Side-chain changes in an antibody against a Clostridium SpaA-like protein

The target, a SpaA-like prealbumin fold domain-containing protein from Clostridium: MSDTTSKENNENITDIMSEQNEEAKVLNSGEIIVISILECGENEYLQGVKINLYKINGLSPVLIESKVTNEEGKVIFSRVEEGCYRIIEIIDKKYFEKPKYISWNEIIIDNNNKKQKVVVVNKIKNNISPNKHKHCI

The starting antibody Fv: VH: QVQLVQSGAEVKKPGSSVKVSCKASGGSFNERYFEYSWVRQAPGQGLEWMGGIILLFRKANYAQKFQGRVTITADESTSTAYMELSSLRSEDTAVYYCARSSMPNYSRVWGQGTTVTVSS VL: DIQMTQSPSSVSTSVGDRVTITCRASQDVDDLLAWYQQKPGKAPKLLIYDAKNLQSGVPSRFSGSGSGTDFTLTISTLQPEDFATYYCQQRYSNVETFGGGTKVDIK

The predicted pose of the binder on its target:
């Protein structure tokens, strides 16, 4: 963004305003999409699951935000700052096995990685499920 | 948010049955991931788990003490759970609570309770 | 059914005191144990899930510990609103039995 053509008067003013807009855009432009699914034959979206977003700083992770999945099994974290993050799904382990994260659950947000997606796969414990092959009914 | 509204207080004679309803309102459209549980509390006594139904599997589970006397059902289209207790005795005098939880979620919503009095 | 034995059955105590309540399961329930608070005429309120996890909106003076068969609820500095009856509940089996309760009364 530092403009090599900043030697032009009109372009200087436009570049200054553009740099301010892009800097604000870059600071809070990250997006993390989490999709939670239930593994039960035909896989389906899992609504009502809590998703925690932590920022990793080499010490203790810091909870940034907590959201619950919608009808599409989805949570969107918007305006995410640059940094390293961890997604943790909180699910009632009475009914469910440990969540399995597809493509890992630690994420980097930077200029080259502004949009990230995490898929979480959930399985109902065998002692809860009647062990049906099609549909979890 | 979601509220559980139970049917009104009842006075019953020994040997009869009672059926208590629990209607969920103001909540999610997807009822299949809910569990409805029934917990009673006799006067001056502790909480006693009676049974519950997992809507996804339409599977009811009952505490051994109530096996054979209690029937728990649910109607997904009306978001209503029912608990029927038969062969009533004076010891069944209690407040009967329903509770609903989402299987993936730890938070639980409770009904207001239904007082059932069994007296001769 | 899994039996849950809770002790003490009651305690007389003062504001500011530390209160410890124990719960023992008749078999291993992993950490699938919840703690509830109940005030007269009201439905129970969840305090702690999975033995040690504080439910949202519950004050940090409440804490839980234990796994397997022996569990503890601690109120570090009792407040006036904490006078109530407390119950443990195992959630390991599909029959989610409660403990007998512990009444915490003002001295």

Residues marked HC or LC belong to the antibody's heavy or light chain, and unmarked residues to the target. Numbering is sequential along each chain. All structures and outcomes here came from computational prediction of the interface, not from measurement.

The site consisted mostly of loops. HC CDR1 lay against Leu38, Glu44 and Leu46, while HC CDR2 covered Ile124, Ile128 to Pro130, and Ile137. HC CDR3 reached Gly48, Val49 and the stretch from Ile90 to Phe96, whose charged Asp92, Lys93 and Lys94 also met the LC. Each mutant was made from, and compared with, the best design so far, called the reference.

The first mutant changed HC Asn105 to Phe and LC Leu32 to Phe. The asparagine had hydrogen-bonded to the Gly48 backbone, and the leucine had rested against Lys93 and Lys94. Computed binding went down sharply. HC Phe105 lay against Lys50 and Ile90, and LC Phe32 touched only Lys93. A phenyl ring cannot hydrogen-bond like an amide, which may explain part of the loss.

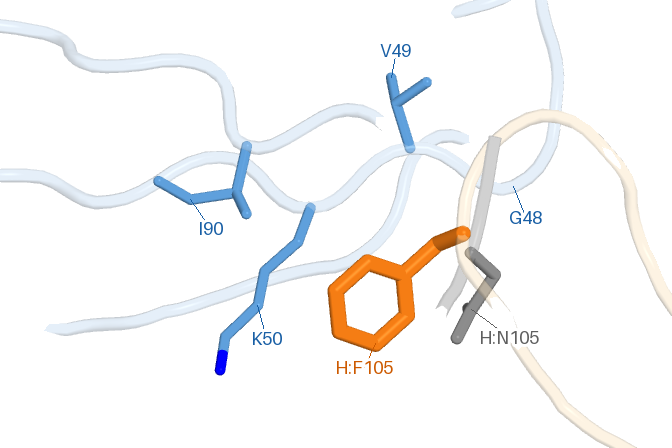
HC Asn105 to Phe near Gly48, Val49, Lys50 and Ile90, with the old side chain gray, the new one orange and target residues blue. Throughout, dashed lines are the polar contacts of just the one model drawn; some don't hold up in repeat predictions, and the text doesn't count them.

Next came HC Leu56 to Tyr, at a position that had contacted Ile137. This mutant was predicted to bind much more weakly. Tyrosine still touched Ile137, so the contacts offered no clear explanation.

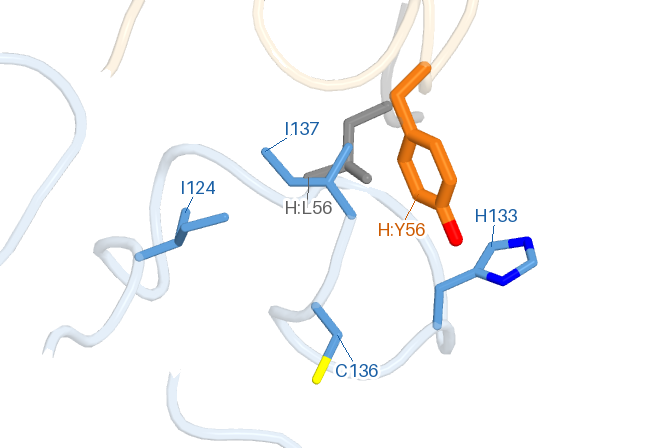
HC Leu56 to Tyr near Ile124, His133, Cys136 and Ile137.

LC Leu32 to Trp was combined with LC Arg91 to Leu. The leucine had lain along Lys93 and Lys94, and the arginine had touched Lys94 and formed a salt bridge with Asp92. Predicted binding was greatly reduced. The antibody could not be placed reliably, leaving the new contacts unknown. Removing Asp92's charge partner or crowding the lysines could each have been responsible.

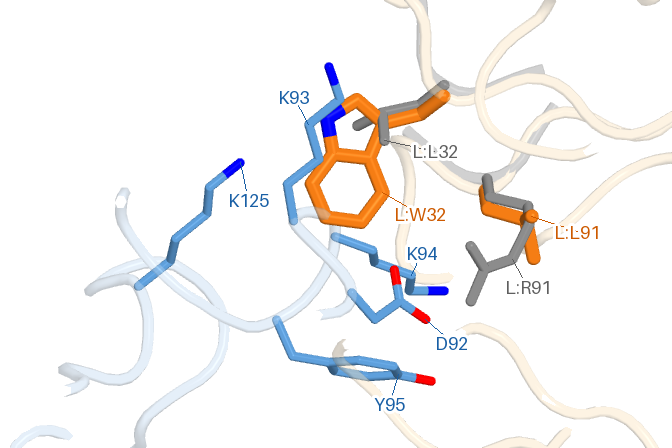
LC Leu32 to Trp and LC Arg91 to Leu, overlaid on the reference pose near Asp92 to Tyr95.

Another mutant carried HC Tyr33 to Trp and HC Ser101 to Glu. The tyrosine had covered Leu38 and Leu46 and hydrogen-bonded to Glu44, while the serine had no consistent contact. Computed binding went up, and this became the reference. HC Trp33 kept the leucine contacts without the Glu44 bond. HC Glu101 formed a salt bridge with Lys94 and a hydrogen bond with Tyr95, and HC Glu35 also paired with Lys94. Extra negative charge beside that lysine plausibly helped, though this mutant could not separate the changes.

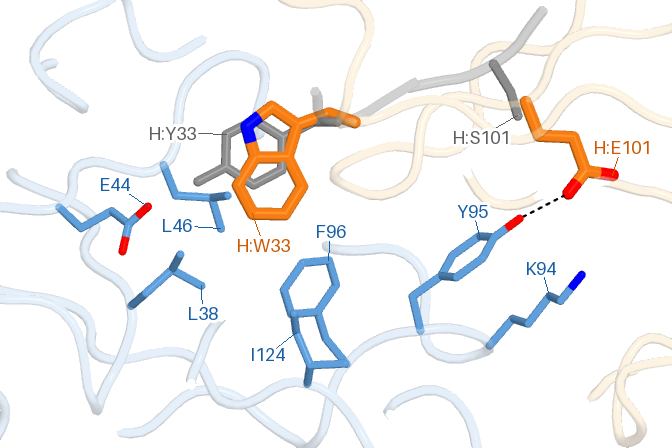
HC Tyr33 to Trp and HC Ser101 to Glu near Leu38, Glu44, Leu46, Lys94 and Tyr95.

HC Met103 to Tyr was then paired with LC Ser93 to Ala. The methionine had leaned on Tyr95, and the serine had no stable contact in this reference. The pair was predicted to bind far more weakly. No dependable binding position emerged, so the cause stayed uncertain, though a rigid ring may fit poorly where flexible methionine sat.

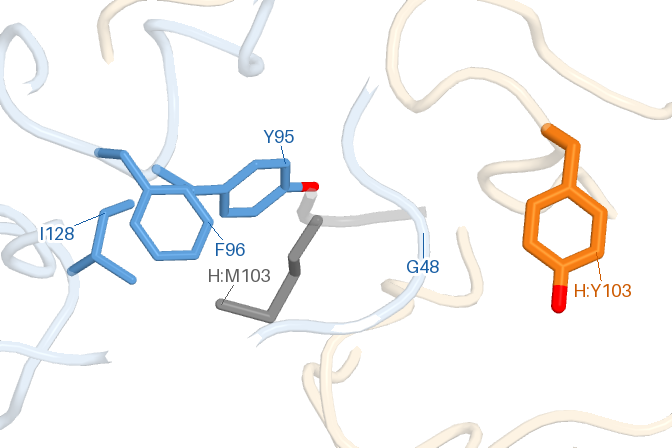
HC Met103 to Tyr, overlaid on the reference pose near Gly48, Tyr95 and Phe96.

HC Trp33 to Val replaced the ring covering Leu38 and Leu46. Predicted binding was reduced. The antibody shifted, the valine only grazed Ile137, and HC Phe57 lost its contacts with Ile124, Ser129 and Ile137. Valine was probably too short to reach the leucines and hold the antibody in place.

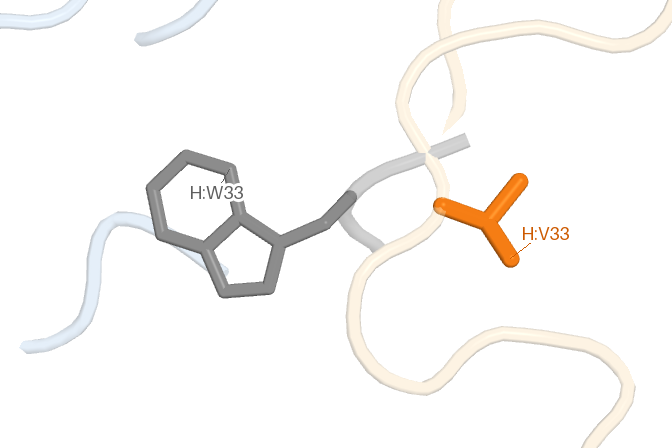
HC Trp33 to Val, with the reference antibody overlaid on the mutant's pose.

The following mutant joined HC Glu35 to Val with HC Met103 to Tyr. The glutamate had bridged to Lys94 and hydrogen-bonded to Tyr95, which the methionine also touched. Computed binding fell steeply. HC Val35 touched Tyr95 but could make neither polar interaction, and HC Tyr103 lay against Val49 instead of Tyr95. Either change could have hurt, since HC Tyr103 had now appeared in two poorly ranked mutants but never alone.

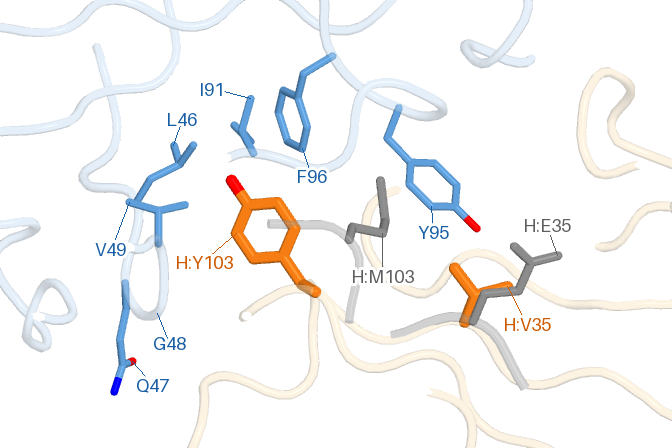
HC Glu35 to Val and HC Met103 to Tyr near Val49, Tyr95 and Phe96.

HC Phe57 to Tyr came together with LC Glu96 to Asp. The phenylalanine had spanned Ile124, Ile128, Ser129, Pro130 and Ile137, and the glutamate had paired with Lys94. Predicted binding was improved, and both changes were carried forward. HC Tyr57 kept these contacts except Ile124, which HC Trp33 picked up, and LC Asp96 kept the salt bridge. HC Ile54 now touched Ile128, and HC Lys59 bonded to the Asn127 backbone. These conservative changes may have let neighboring residues settle closer, but neither could be credited alone.

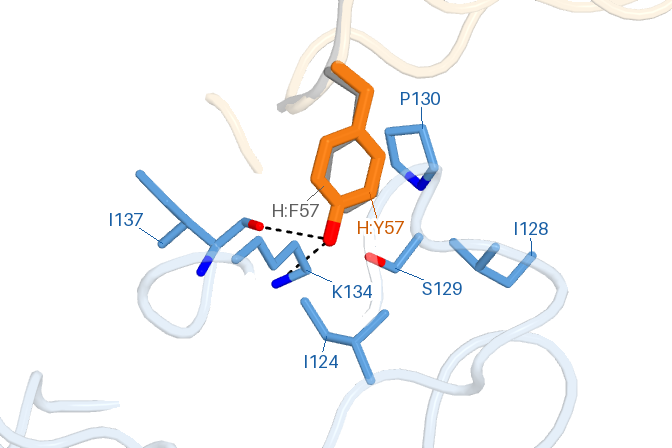
HC Phe57 to Tyr near Ile124, Ile128, Ser129, Pro130 and Ile137.

HC Leu56 to Tyr was tried in this reference, where the leucine still met Ile137. Computed binding went down. The tyrosine found no lasting contact, and HC Ile54 lost Ile128 while HC Arg108 lost a salt bridge with Asp92. Since the ring did poorly both with and without the Ile137 contact, its shape probably suited this spot less well than leucine's.

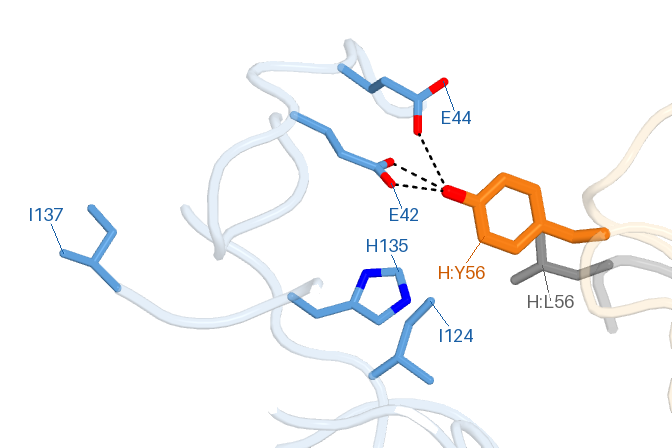
HC Leu56 to Tyr near Glu44, Ile124, His135 and Ile137.

HC Lys59 to Tyr and LC Asn94 to Gln altered residues that had each hydrogen-bonded to the Asn127 backbone. The mutant was predicted to bind much more weakly. HC Tyr59 rested on Pro130 and LC Gln94 on Ile128, while HC Glu35 lost its bridge to Lys94. Surface contact apparently made a poor substitute for the polar interactions.

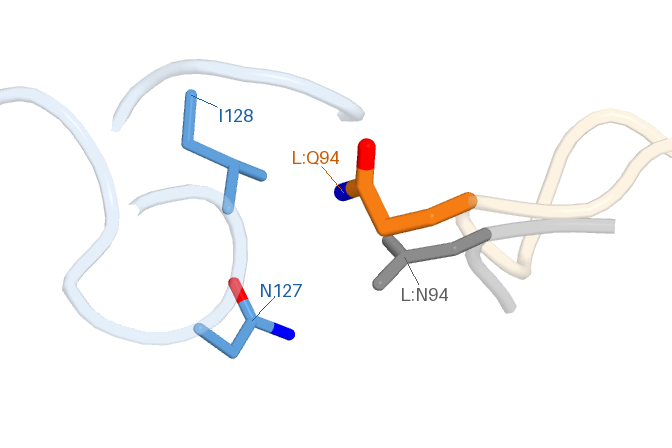
LC Asn94 to Gln beside Asn127 and Ile128.

HC Trp33 to Tyr restored the original residue where tryptophan now touched Leu38, Leu46, Phe96 and Ile124. Predicted binding was essentially unchanged, and tryptophan stayed. Tyrosine covered the leucines and regained the Glu44 hydrogen bond, perhaps offsetting its smaller surface. Either ring therefore seemed adequate, which suggested that HC Glu101 had supplied most of the earlier gain.

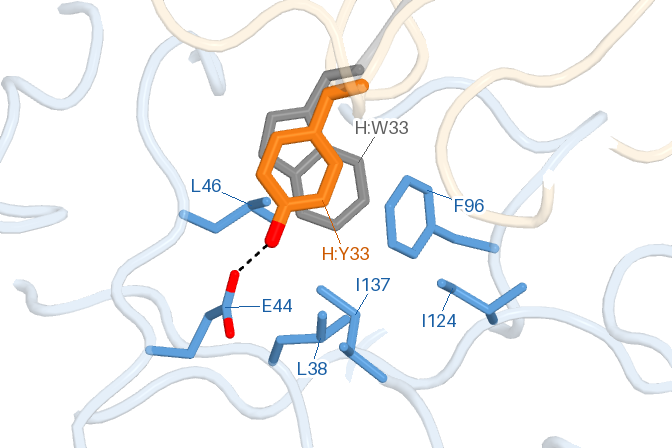
HC Trp33 to Tyr near Leu38, Glu44, Leu46, Phe96 and Ile124.

HC Glu101 to Leu was tested with HC Asn105 to Tyr. The glutamate had bonded to Lys94 and Tyr95, and the asparagine to the Gly48 backbone. Computed binding dropped a long way. HC Leu101 only brushed Asp92 and Tyr95, and HC Tyr105 lay along Gly48 to Lys50 without the hydrogen bond. HC Tyr106 also lost its bond to the Ile91 backbone. The polar anchoring of HC CDR3 had probably been undone.

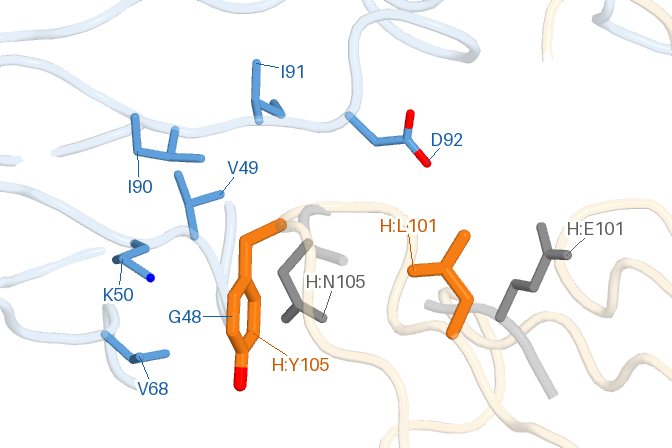
HC Glu101 to Leu and HC Asn105 to Tyr near Gly48, Val49, Lys50 and Asp92.

Then came HC Tyr57 to His with HC Glu101 to Asp. The tyrosine had covered Ile128 to Pro130 and Ile137, and the glutamate had held Lys94 and Tyr95. Predicted binding was strongly reduced. HC His57 gained a hydrogen bond to the Ile128 backbone but lost Ile137, and HC Asp101 made no consistent contact. Aspartate, one carbon shorter, probably could not reach, although the smaller ring may have shared the blame.

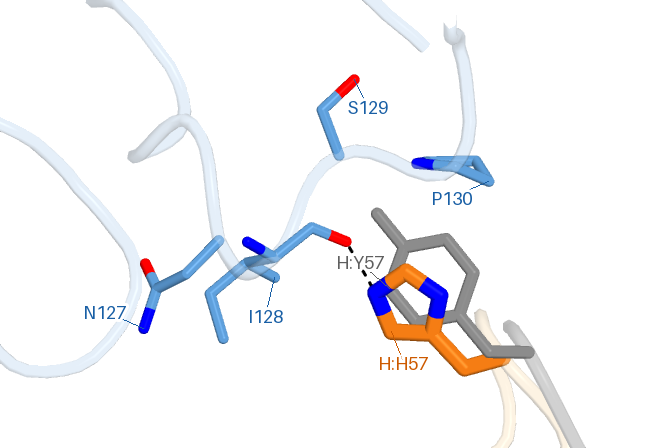
HC Tyr57 to His near Asn127 to Pro130, with the reference antibody overlaid on the mutant's pose.

HC Pro104 to Leu changed a residue that touched Leu46 in this reference. The mutant was predicted to bind more tightly and became the new reference. The leucine settled against Val49 and Phe96. Its longer, branched side chain likely filled this hydrophobic patch better than the compact proline ring.

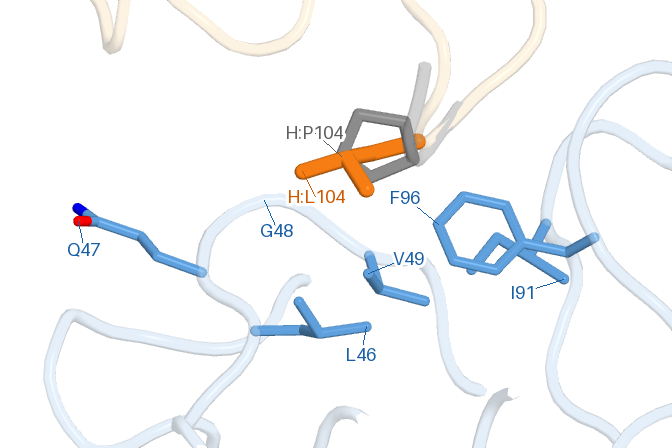
HC Pro104 to Leu near Leu46, Val49, Ile91 and Phe96.

HC Tyr57 to Pro replaced a ring now lying across Ile124 and Ile128 to Pro130. Computed binding went down. Proline touched only Ser129, presumably being too small to cover the hydrophobic residues around it.

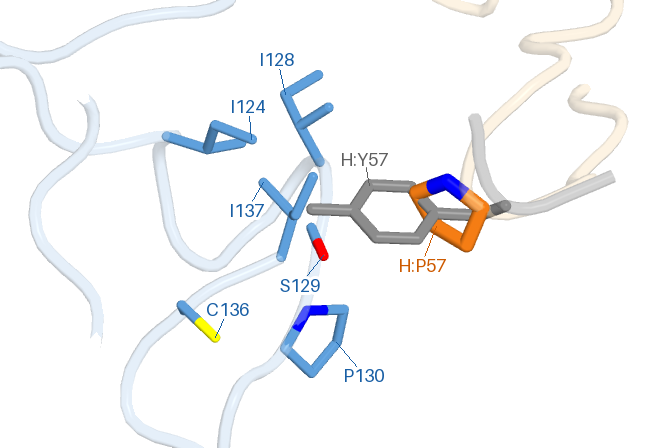
HC Tyr57 to Pro near Ile124, Ile128, Ser129 and Pro130.

HC Tyr106 to Lys was combined with LC Leu32 to His. The tyrosine had lain along Ile90 to Asp92 and hydrogen-bonded to the Ile91 and Lys93 backbones, and the leucine had touched Lys93. Predicted binding was reduced. HC Lys106 touched Ile90 and Asp92 without those bonds, HC Arg108 lost its bridge to Asp92, and LC His32 still met Lys93. Losing the tyrosine's grip on the backbone seemed the likelier cause.

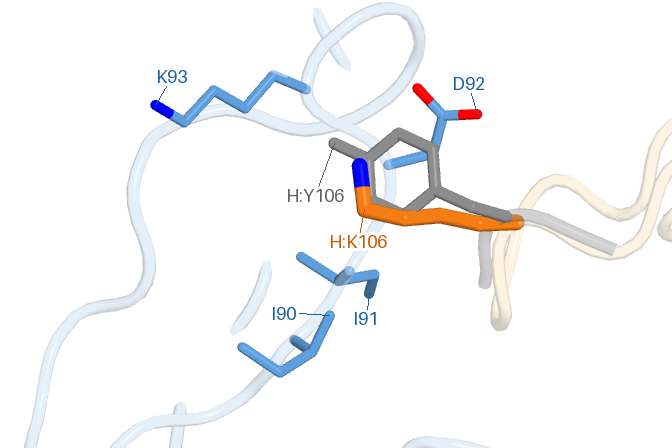
HC Tyr106 to Lys near Ile90, Ile91, Asp92 and Lys93.

HC Lys59 to His was made with HC Ser102 to Phe. In this reference the lysine only skimmed Asn127 and Ile128, and the serine only skimmed Asp92 and Tyr95. Computed binding stayed about level, and the reference was kept. HC His59 made no regular contact, while HC Phe102 rested on Gly48. Both positions may have been peripheral, unless opposing effects cancelled.

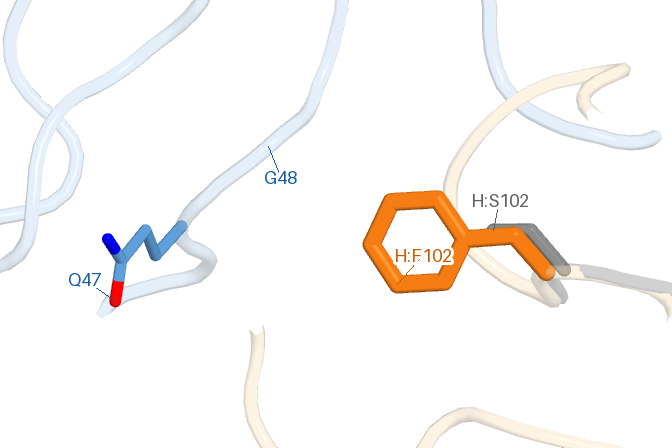
HC Ser102 to Phe beside Gln47 and Gly48.

The best design carried HC Tyr33 to Trp, HC Phe57 to Tyr, HC Ser101 to Glu, HC Pro104 to Leu and LC Glu96 to Asp. Its interface was modelled confidently, and it was predicted to bind far more tightly than the start.

Its sequence: VH: QVQLVQSGAEVKKPGSSVKVSCKASGGSFNERWFEYSWVRQAPGQGLEWMGGIILLYRKANYAQKFQGRVTITADESTSTAYMELSSLRSEDTAVYYCARESMLNYSRVWGQGTTVTVSS VL: DIQMTQSPSSVSTSVGDRVTITCRASQDVDDLLAWYQQKPGKAPKLLIYDAKNLQSGVPSRFSGSGSGTDFTLTISTLQPEDFATYYCQQRYSNVDTFGGGTKVDIK

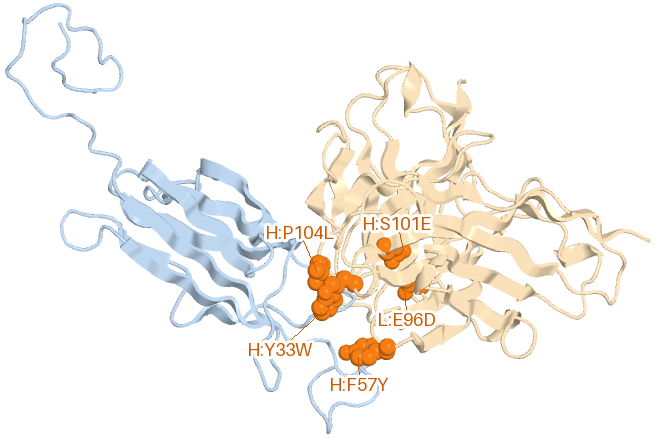
The final complex, with the target pale blue, the antibody pale orange and the changed side chains as orange spheres.

Overall, the predictions favored matching the charges of the target's central loop. HC Glu35 and LC Asp96 paired with Lys94, LC Asp31 with Lys93, and LC Arg91 and HC Arg108 with Asp92. HC Glu101 appeared to need its full length to reach Tyr95, although its own bridge to Lys94 was absent from the final model.

Around that loop, the predictions favored Trp or Tyr at HC 33 over Leu46, and a large aromatic ring at HC 57 over Ile124 and Ile128 to Pro130. Aliphatic side chains suited HC 104, against Val49 and Phe96, and HC 56, against Ile137. The best design also kept HC Met103 on Tyr95 and the backbone hydrogen bonds of HC Asn105, HC Tyr106 and LC Asn94.

The predictions disfavored small residues at HC 33 and HC 57, and tyrosine at HC 56. On the less certain evidence of paired changes, they also argued against rings at HC 103, HC 105 and LC 32, and against trading a well-placed charge or hydrogen bond for hydrophobic bulk.